# A helical minibinder against a Kribbella acetyltransferase

The starting design was a 92-residue helical minibinder that rested two of its helices against a putative GNAT family acetyltransferase from Kribbella.

Target sequence: MDNDDVTVADAPEHHRYEARDASGALMGIATYRRTSDHITFLHTETMPEFQGRGVAGKVARQSLEDARAAGIKVRPACPYYIQYFEKHPEYADLLEGVAS

Starting binder sequence: MSEEQRRLLREVREALEEALRKLPVEDFILFLFDQLERLKDAGISAEILREFKERYLPIALRRMKAGKYAEAFKAAVLDEFDDFIRKAEAAQ

Modelled complex:
Amino acid sequence: MDNDDVTVADAPEHHRYEARDASGALMGIATYRRTSDHITFLHTETMPEFQGRGVAGKVARQSLEDARAAGIKVRPACPYYIQYFEKHPEYADLLEGVAS
Amino acid sequence: MSEEQRRLLREVREALEEALRKLPVEDFILFLFDQLERLKDAGISAEILREFKERYLPIALRRMKAGKYAEAFKAAVLDEFDDFIRKAEAAQ
């Protein structure tokens, strides 16, 4: 069981990843636009009562592992994901090869 | 243009005006993409898709607070829309 029973799941009907606790309470989100060849992360938010618990990092990790498994590239538009790639160069292969 | 297409254009315009008033910028941008995709799937020309983008996207982006990440976000969104329109043009 990962870190404090945080479950991260894709919610394509809401265009976002969601982190929830064991009771189903929404802890955080990462909002995206997905196409057939890439996913762009537009917004990251952690609910106030869940801040300081690594929620955004858990969401980022799961969403990047999913992108790798799906063979799609990632465009980090929101500040959290931009910084996440800076801190986690092991995911650099996921960055879209389009000129920056 | 068919009557069905004209009806869809009116519906989308009304929905975008309401969404612009109600949604945060990031949610509006996603909604704009969804509406443009509906129009594209209904056979609306890329020229009209571009007109909708040019009318609504700058308004939404001007609502963003200034900051170093705001410019990176704006650039990424503009590129995403340009790619969308370019692909729609190529498919027509």
């Amino acid at each position: 069981m990962d870190n404090d029973d945080v479950t991260v799941a894709d919610a394509p009907e809401h265009h976002r990843y969601e982190a929830r606790d064991a009771s189903g309470a929404l802890m955080g989100i990462a909002t995206y636009r997905r196409t057939s060849d890439h996913i762009t992360f537009l917004h990251t938010e952690t609910m106030p009562e869940f801040q300081g618990r690594g929620v955004a990092g858990k969401v980022a990790r799961q969403s990047l592992e999913d992108a790798r498994a799906a063979g799609i590239k990632v465009r980090p538009a929101c500040p959290y994901y931009i910084q996440y790639f800076e801190k986690h160069p092991e995911y650099a292969d996921l960055l879209e090869g389009v000129a920056s | 243009m068919s009557e069905e297409q004209r009806r869809l254009l009116r519906e989308v315009r009304e929905a975008l005006e309401e969404a612009l008033r109600k949604l945060p910028v990031e949610d509006f941008i996603l909604f704009l993409f969804d509406q443009l995709e509906r129009l594209k799937d209904a056979g609306i020309s890329a020229e009209i898709l571009r007109e909708f983008k040019e009318r609504y996207l700058p308004i939404a982006l001007r609502r963003m607070k200034a900051g170093k990440y705001a410019e990176a976000f704006k650039a990424a969104v503009l590129d995403e829309f340009d790619d969308f329109i370019r692909k729609a043009e190529a498919a027509q």

Every structure here was modelled, and every effect on binding was a computational judgement of the modelled interface, not a measurement.

Helix 2 of the binder lay across the target's strands, with Glu26 against target His43, Leu30 against Arg33 and Leu42, and Phe33 against Arg33. On helix 4, Tyr69 met a target helix at Pro79, Ile82 and Gln83, Phe73 touched Leu42 and Ala77, and Ala76 also touched Ala77. Further along, the binder's Glu80 formed salt bridges with target Arg33 and Arg75 and hydrogen bonds with His38 and Thr40, while its Asp83 paired with Arg75.

Each mutant carried one or two swaps and was compared with the template, meaning the best design up to that point. Swaps always refer to binder positions.

## Helix 4 and the scaffold behind it

For the Ile59→Leu mutant, the interface was predicted to bind better. This helix 3 position had no lasting contact with the target before or after, so contacts did not explain the gain. Leucine generally suits a helix better than β-branched isoleucine and may have steadied the fold. The swap entered the template.

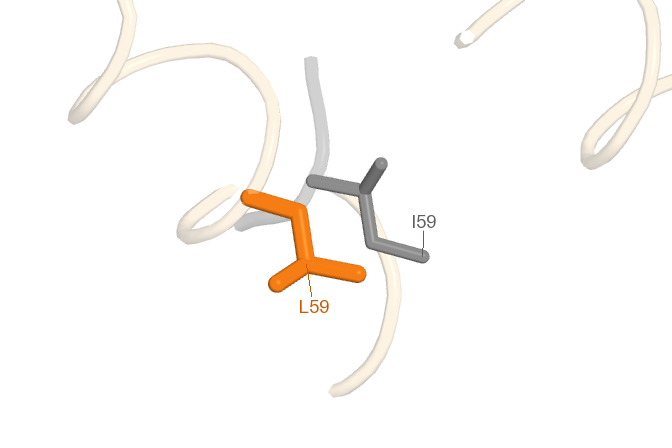
Ile59→Leu, with the old side chain gray and the new one orange; target residues, blue in these close-ups, are too distant to appear here. The close-ups each come from a single predicted structure, whose polar contacts are dashed; a bond that most other predictions lack is treated as absent in the text.

With Glu80→Ala and Lys87→Pro, both on helix 4, the predicted interaction was strongly disfavoured. Alanine touched only target Thr40, giving up the glutamate's salt bridges and hydrogen bonds, and proline lost the lysine's salt bridge to target Asp37. Binder Asp34 picked up Arg33, but Glu26 let go of His43. The lost polar network was a likely cause, though proline could also have disturbed the helix.

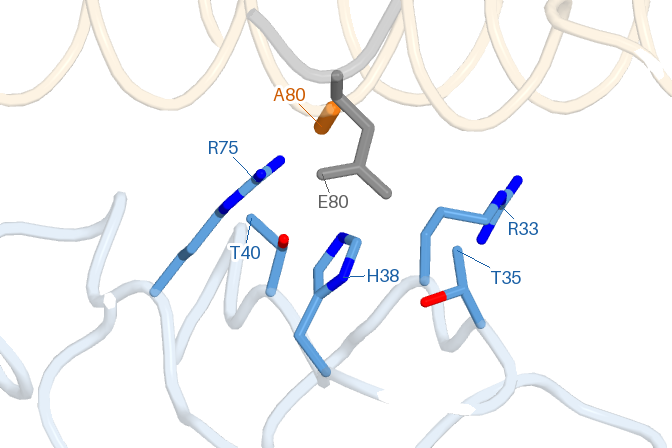
Glu80→Ala beside target Arg33, Thr35, His38, Thr40 and Arg75.

Ala70→Ser yielded a binder expected to grip the target less firmly than the template did. Neither residue held a contact with the target, yet neighbouring Tyr69 came away from target Pro79 and Ile82, and Glu26 from His43, while Glu80 settled against Thr40. Serine is more polar and a poorer helix former than alanine, so it may have unsettled this stretch of helix 4.

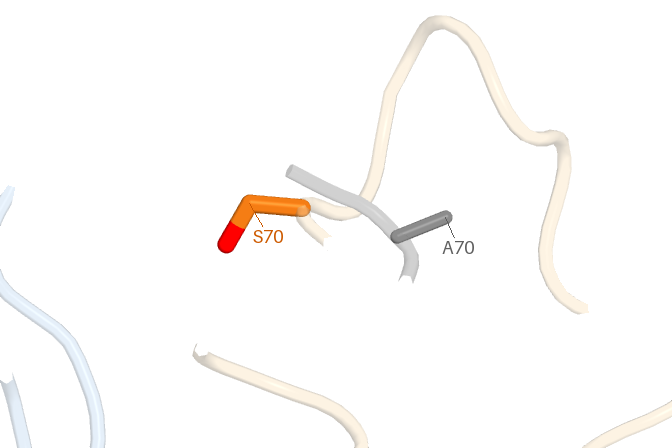
Ala70→Ser, with the old binder laid onto the new pose and no target residue near enough to draw.

## Helix 2 across the strands

The mutant with Phe33→Gln and Lys68→Glu was predicted to bind far worse. Phe33 had rested against target Arg33, and Lys68 on helix 4 had only grazed target Glu86. The mutant could not be placed reliably on the target. Losing an aromatic surface beside the arginine and bringing an acid near Glu86 were both plausible causes.

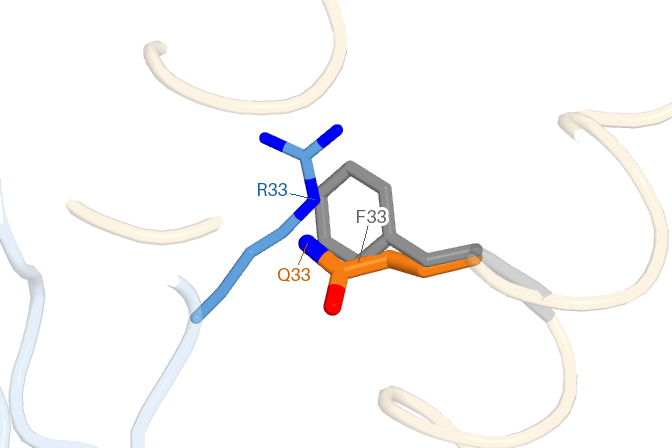
Phe33→Gln beside target Arg33, with the mutant laid onto the earlier design's pose.

Under Glu26→Gly, the computed interaction was heavily disfavoured. The glutamate had leaned on target His43, and with glycine no dependable binding arrangement emerged. Glycine has no side chain to offer and makes the backbone more flexible, either of which could have loosened helix 2.

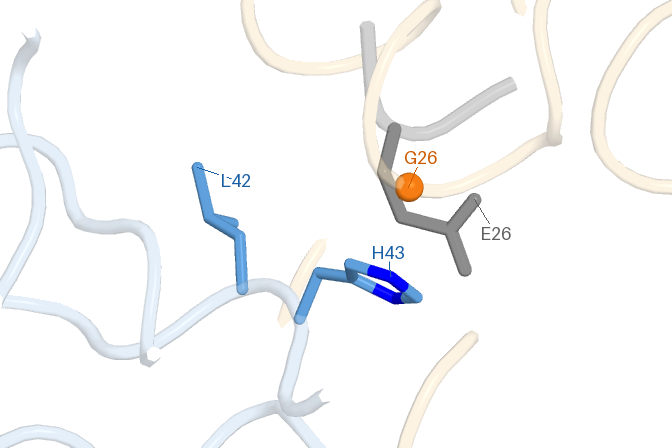
Glu26→Gly beside target Leu42 and His43.

Glu26→Pro with Leu32→Met gave a firmer predicted grip. Proline kept the contact with target His43 and added Leu42, whereas position 32 stayed out of the interface. A compact, rigid, nonpolar ring plausibly suited that surface, although this mutant could not separate its effect from the methionine's. Both swaps were carried forward.

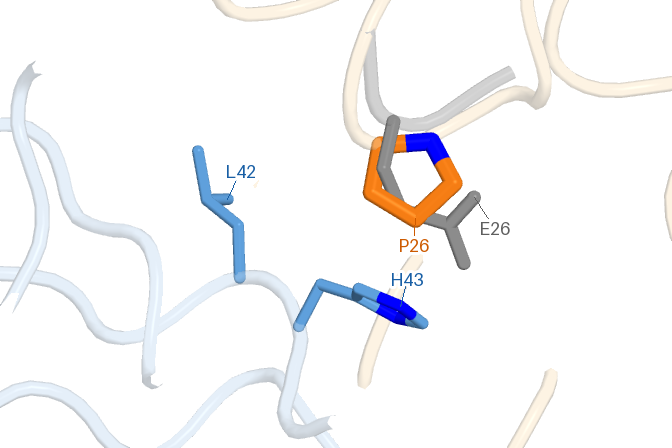
Glu26→Pro beside target Leu42 and His43.

For Phe33→Gln combined with Glu80→Lys, modelled binding was far worse. No trustworthy placement was found, so the new contacts were unknown. Lysine put a positive charge where glutamate had bridged target Arg33 and Arg75, which would be expected to repel them. The ring against Arg33 was gone too, so the loss could not be assigned to one swap.

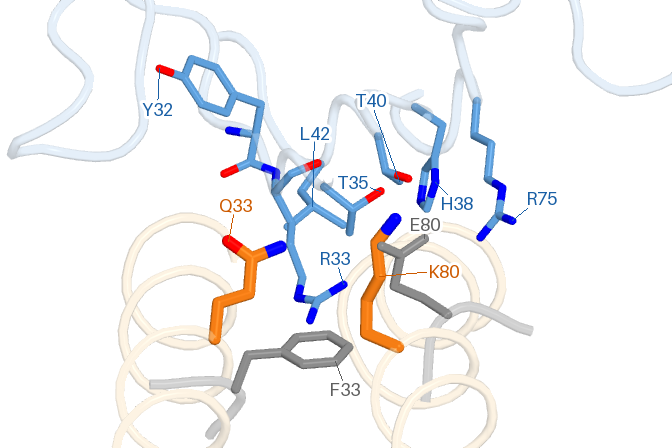
Glu80→Lys and Phe33→Gln laid onto the earlier design's pose, near target Arg33, His38, Thr40 and Arg75.

## The aromatic side chains and their neighbours

With Tyr69→His and Phe73→Leu, the predicted interaction was disfavoured. Histidine still reached target Pro79 but lost Ile82 and Gln83, hydrogen bond included. Leucine kept the phenylalanine's partners, Leu42 and Ala77. Elsewhere, binder Pro26 slipped off Leu42, and Glu80 traded its close packing with Arg33 for Thr40. The shorter reach at position 69 was the more visible change, but the smaller residue at 73 may also have mattered.

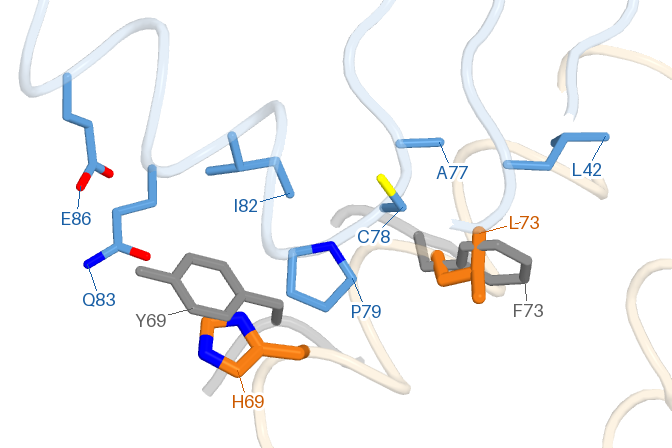
Tyr69→His and Phe73→Leu among target Leu42, Ala77, Pro79, Ile82 and Gln83.

Leu30→Ile produced a binder predicted to hold on about as firmly as the template. Isoleucine kept target Arg33 and Leu42 and added His15 and Thr31, while binder Asp34 gained a hydrogen bond to His15. The site seemed to accept either aliphatic shape, and touching more residues brought no clear benefit. Leucine stayed.

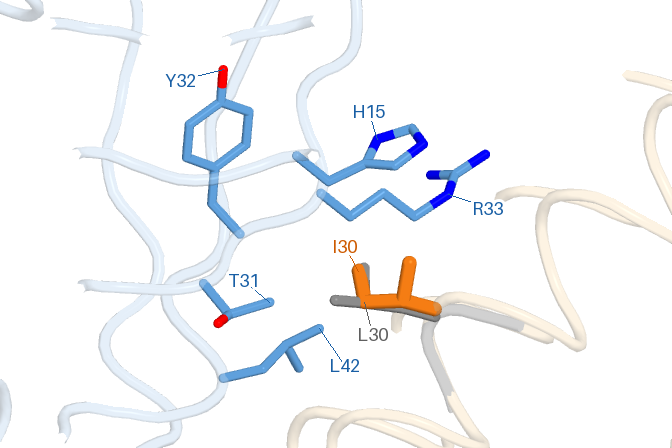
Leu30→Ile among target His15, Thr31, Tyr32, Arg33 and Leu42.

The Phe33→Tyr mutant was computed to bind far worse. Tyrosine lay against target Arg33 just as phenylalanine had, and binder Asp83 even regained a salt bridge with Arg75, so the contacts did not account for the drop. The added hydroxyl may have been awkward to accommodate.

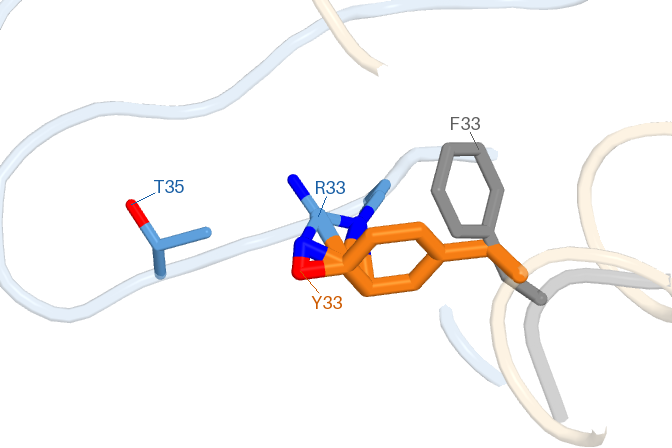
Phe33→Tyr beside target Arg33 and Thr35.

Under Tyr69→Thr, interaction with the target was predicted to be disfavoured. Tyrosine had spanned target Pro79, Ile82 and Gln83, whereas threonine held none of them, and the binder sat in a different pose. This lone swap suggested that the long ring and its hydrogen bond to Gln83 helped set the binder's orientation.

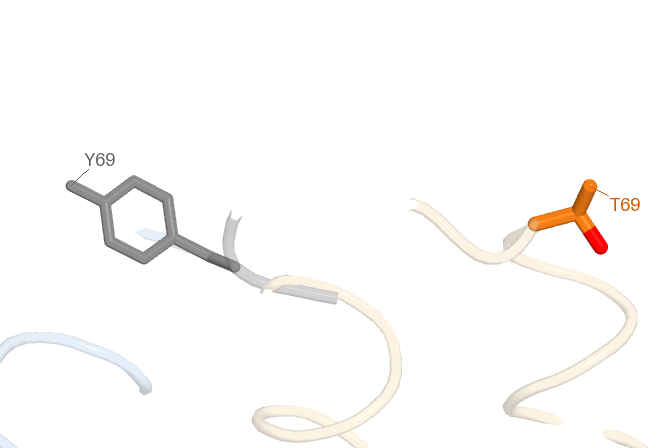
Tyr69→Thr, with the old binder laid onto the new pose and no target residue close enough to show.

## Around the target's arginines

Asp83→Pro left the binder with a weaker predicted grip. In the template, the aspartate only brushed target His38, and proline made no lasting contact. Little was lost directly, so the cost may have come from proline straining helix 4 one turn from Glu80, or from removing a negative charge near target Arg75.

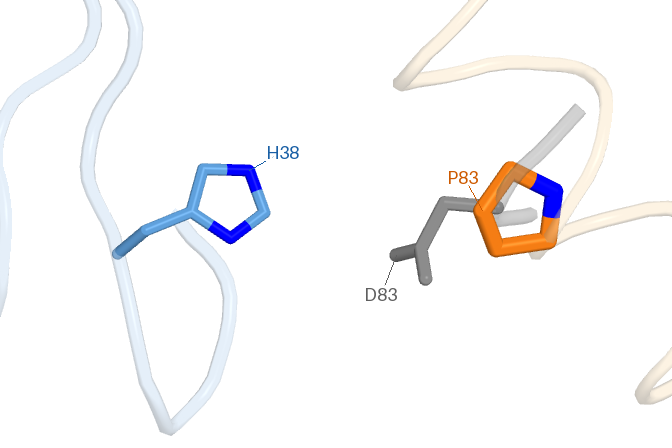
Asp83→Pro near target His38.

For the Ala76→Ile mutant, the interface was expected to bind better. Alanine had touched only target Ala77, while isoleucine extended to Arg75 and Pro76 as well. Binder Leu30 also gained target Thr31. The larger hydrophobic side chain probably filled space that the methyl group had left open, and it joined the template.

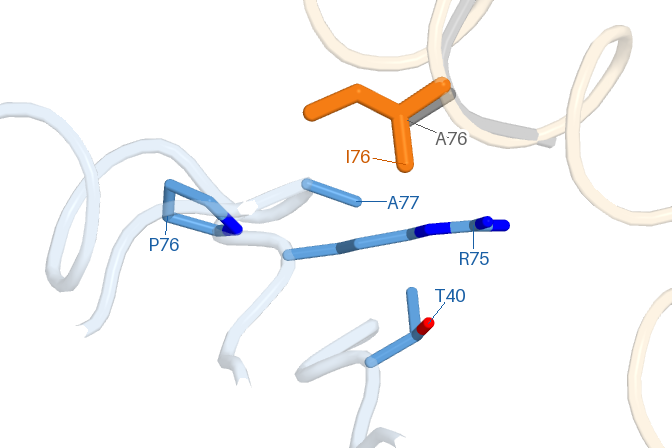
Ala76→Ile among target Thr40, Arg75, Pro76 and Ala77.

With Ile29→Pro and Glu80→Ile, the modelled interaction was strongly disfavoured. Ile29 had sat against target Leu42, and Glu80 between Arg33 and Arg75, but the mutant found no convincing seat on the target. Proline could have distorted helix 2, and isoleucine could supply neither salt bridges nor side-chain hydrogen bonds. Either might have been enough.

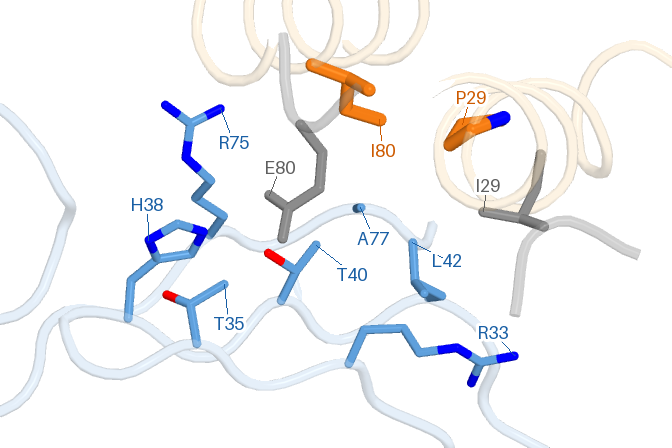
Glu80→Ile and Ile29→Pro near target Arg33, His38, Thr40, Leu42 and Arg75.

Phe33→Tyr, this time in the template containing Ile76, gave a much weaker predicted grip. The ring still met target Arg33, while binder Leu30 lost Thr31 and Glu80 moved against Thr40. These small shifts again explained little, but the same result in two backgrounds strengthened the case against a hydroxyl here.

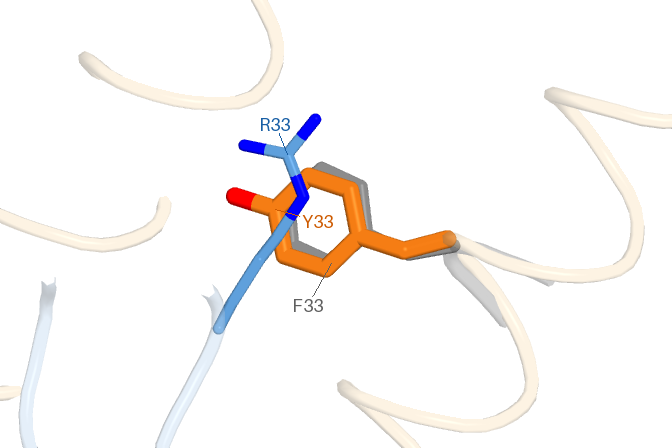
Phe33→Tyr next to target Arg33.

## The rim of the interface and beyond

The mutant combining Pro26→Glu and Tyr69→Lys was predicted to bind worse. Glutamate touched target Leu42 and His43, as proline had. Lysine kept only Pro79, losing Ile82 and the hydrogen bond to Gln83, and binder Leu30 left Thr31. A flexible, charged chain was probably a poor substitute for the tyrosine ring, though giving up proline may have contributed.

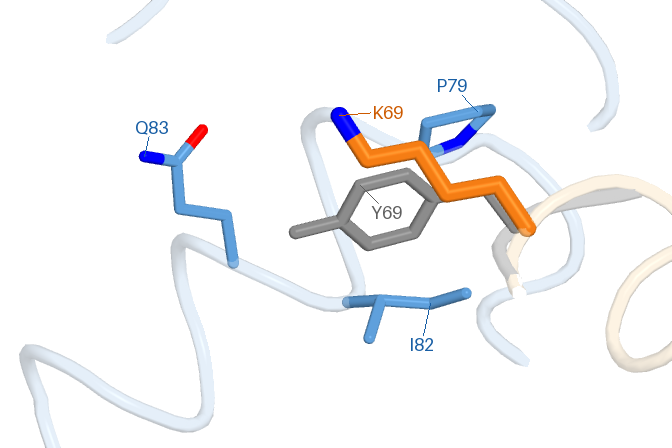
Tyr69→Lys beside target Pro79, Ile82 and Gln83.

Under Pro26→Leu, the computed interaction was disfavoured. Leucine retained target Leu42 and His43 and added Thr31, and binder Glu80 gained Thr40. However, binder Leu30 lost its hold on Thr31, Arg33 and Leu42. The bulkier residue may have displaced its neighbour one turn along, suggesting that proline's compact shape mattered beyond its being nonpolar.

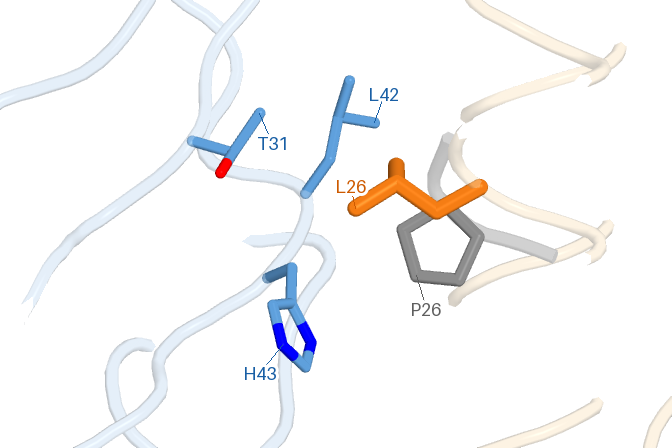
Pro26→Leu among target Thr31, Leu42 and His43.

Leu30→Tyr with Glu80→Gln yielded a binder expected to grip far less firmly. Its position on the target was too uncertain to read contacts from. Tyrosine may have been too large for leucine's place among target Thr31, Arg33 and Leu42, while glutamine kept glutamate's shape but lacked the charge for salt bridges. The two effects could not be separated.

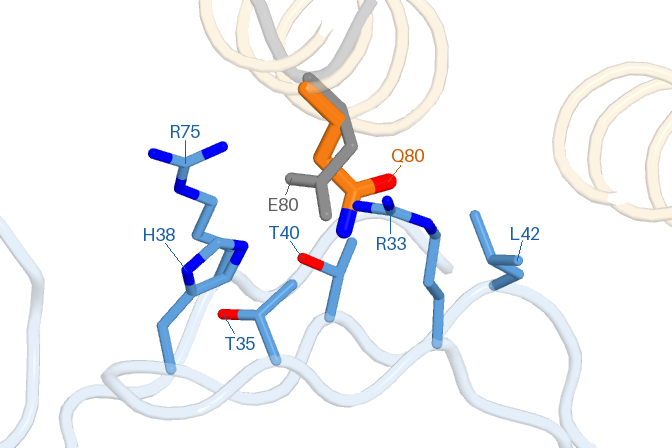
Glu80→Gln near target Arg33, His38, Thr40 and Arg75, with the mutant laid onto the earlier design's pose.

For the mutant with Val12→Ala and Glu17→Arg, predicted binding was better. Both positions lay on helix 1, out of steady reach of the target before and after, so contacts offered no explanation. Alanine's preference for helices or the altered surface charge may have helped the fold. Both swaps were kept.

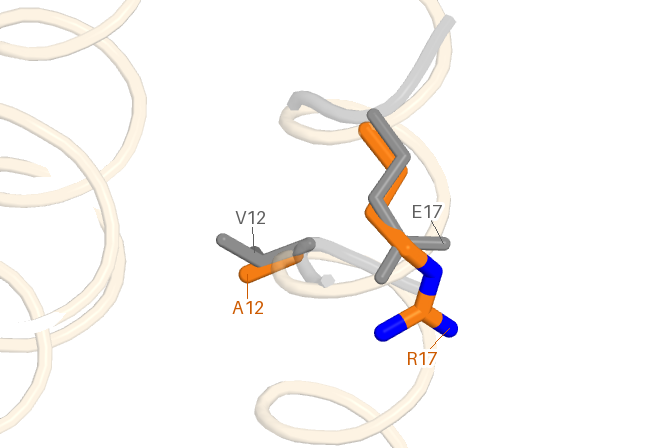
Val12→Ala and Glu17→Arg, with no target residue close enough to draw.

## What this target wants from a binder

That last mutant was the best design overall, with a confidently modelled interface and far better predicted binding than the start. It carried Val12→Ala, Glu17→Arg, Glu26→Pro, Leu32→Met, Ile59→Leu and Ala76→Ile, of which only Pro26 and Ile76 touched the target.

Final binder sequence: MSEEQRRLLREAREALREALRKLPVPDFILFMFDQLERLKDAGISAEILREFKERYLPLALRRMKAGKYAEAFKAIVLDEFDDFIRKAEAAQ

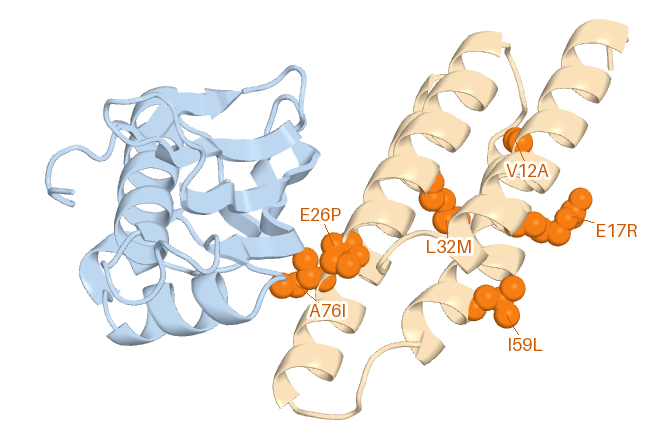
The final complex, with the target pale blue, the binder pale orange and the side chains that differ from the start as orange spheres.

On helix 2, the predictions favoured a compact proline at position 26 against target Leu42 and His43, and leucine or isoleucine at 30, alongside Ile29 on Leu42. At 33 they favoured plain phenylalanine against target Arg33. On helix 4, they favoured tyrosine at 69 to span Pro79, Ile82 and Gln83, and isoleucine over alanine at 76 to cover Arg75, Pro76 and Ala77. Phe73 stayed against Leu42 and Ala77, though it was never changed alone.

The polar part of the site appeared to want negative charge, with binder Glu80 bridging target Arg33 and Arg75 and hydrogen bonding to His38 and Thr40. Every mutant that replaced it fared far worse in the predictions, although each carried a second swap. Around it in the final model, binder Glu37 paired with Arg33, Asp83 with Arg75, and Lys87 with target Asp37.

The predictions argued against glycine or leucine at 26, tyrosine at 33, threonine at 69, serine at 70 and proline at 83. Mutants with proline at 29 or 87, glutamine at 33, tyrosine at 30, or histidine or lysine at 69 also fell behind, with the blame shared between swaps. Overall, the predictions favoured intact helices bringing closely fitted nonpolar side chains to Leu42 and Ala77, a tyrosine to the target helix, and a carboxylate between the two arginines.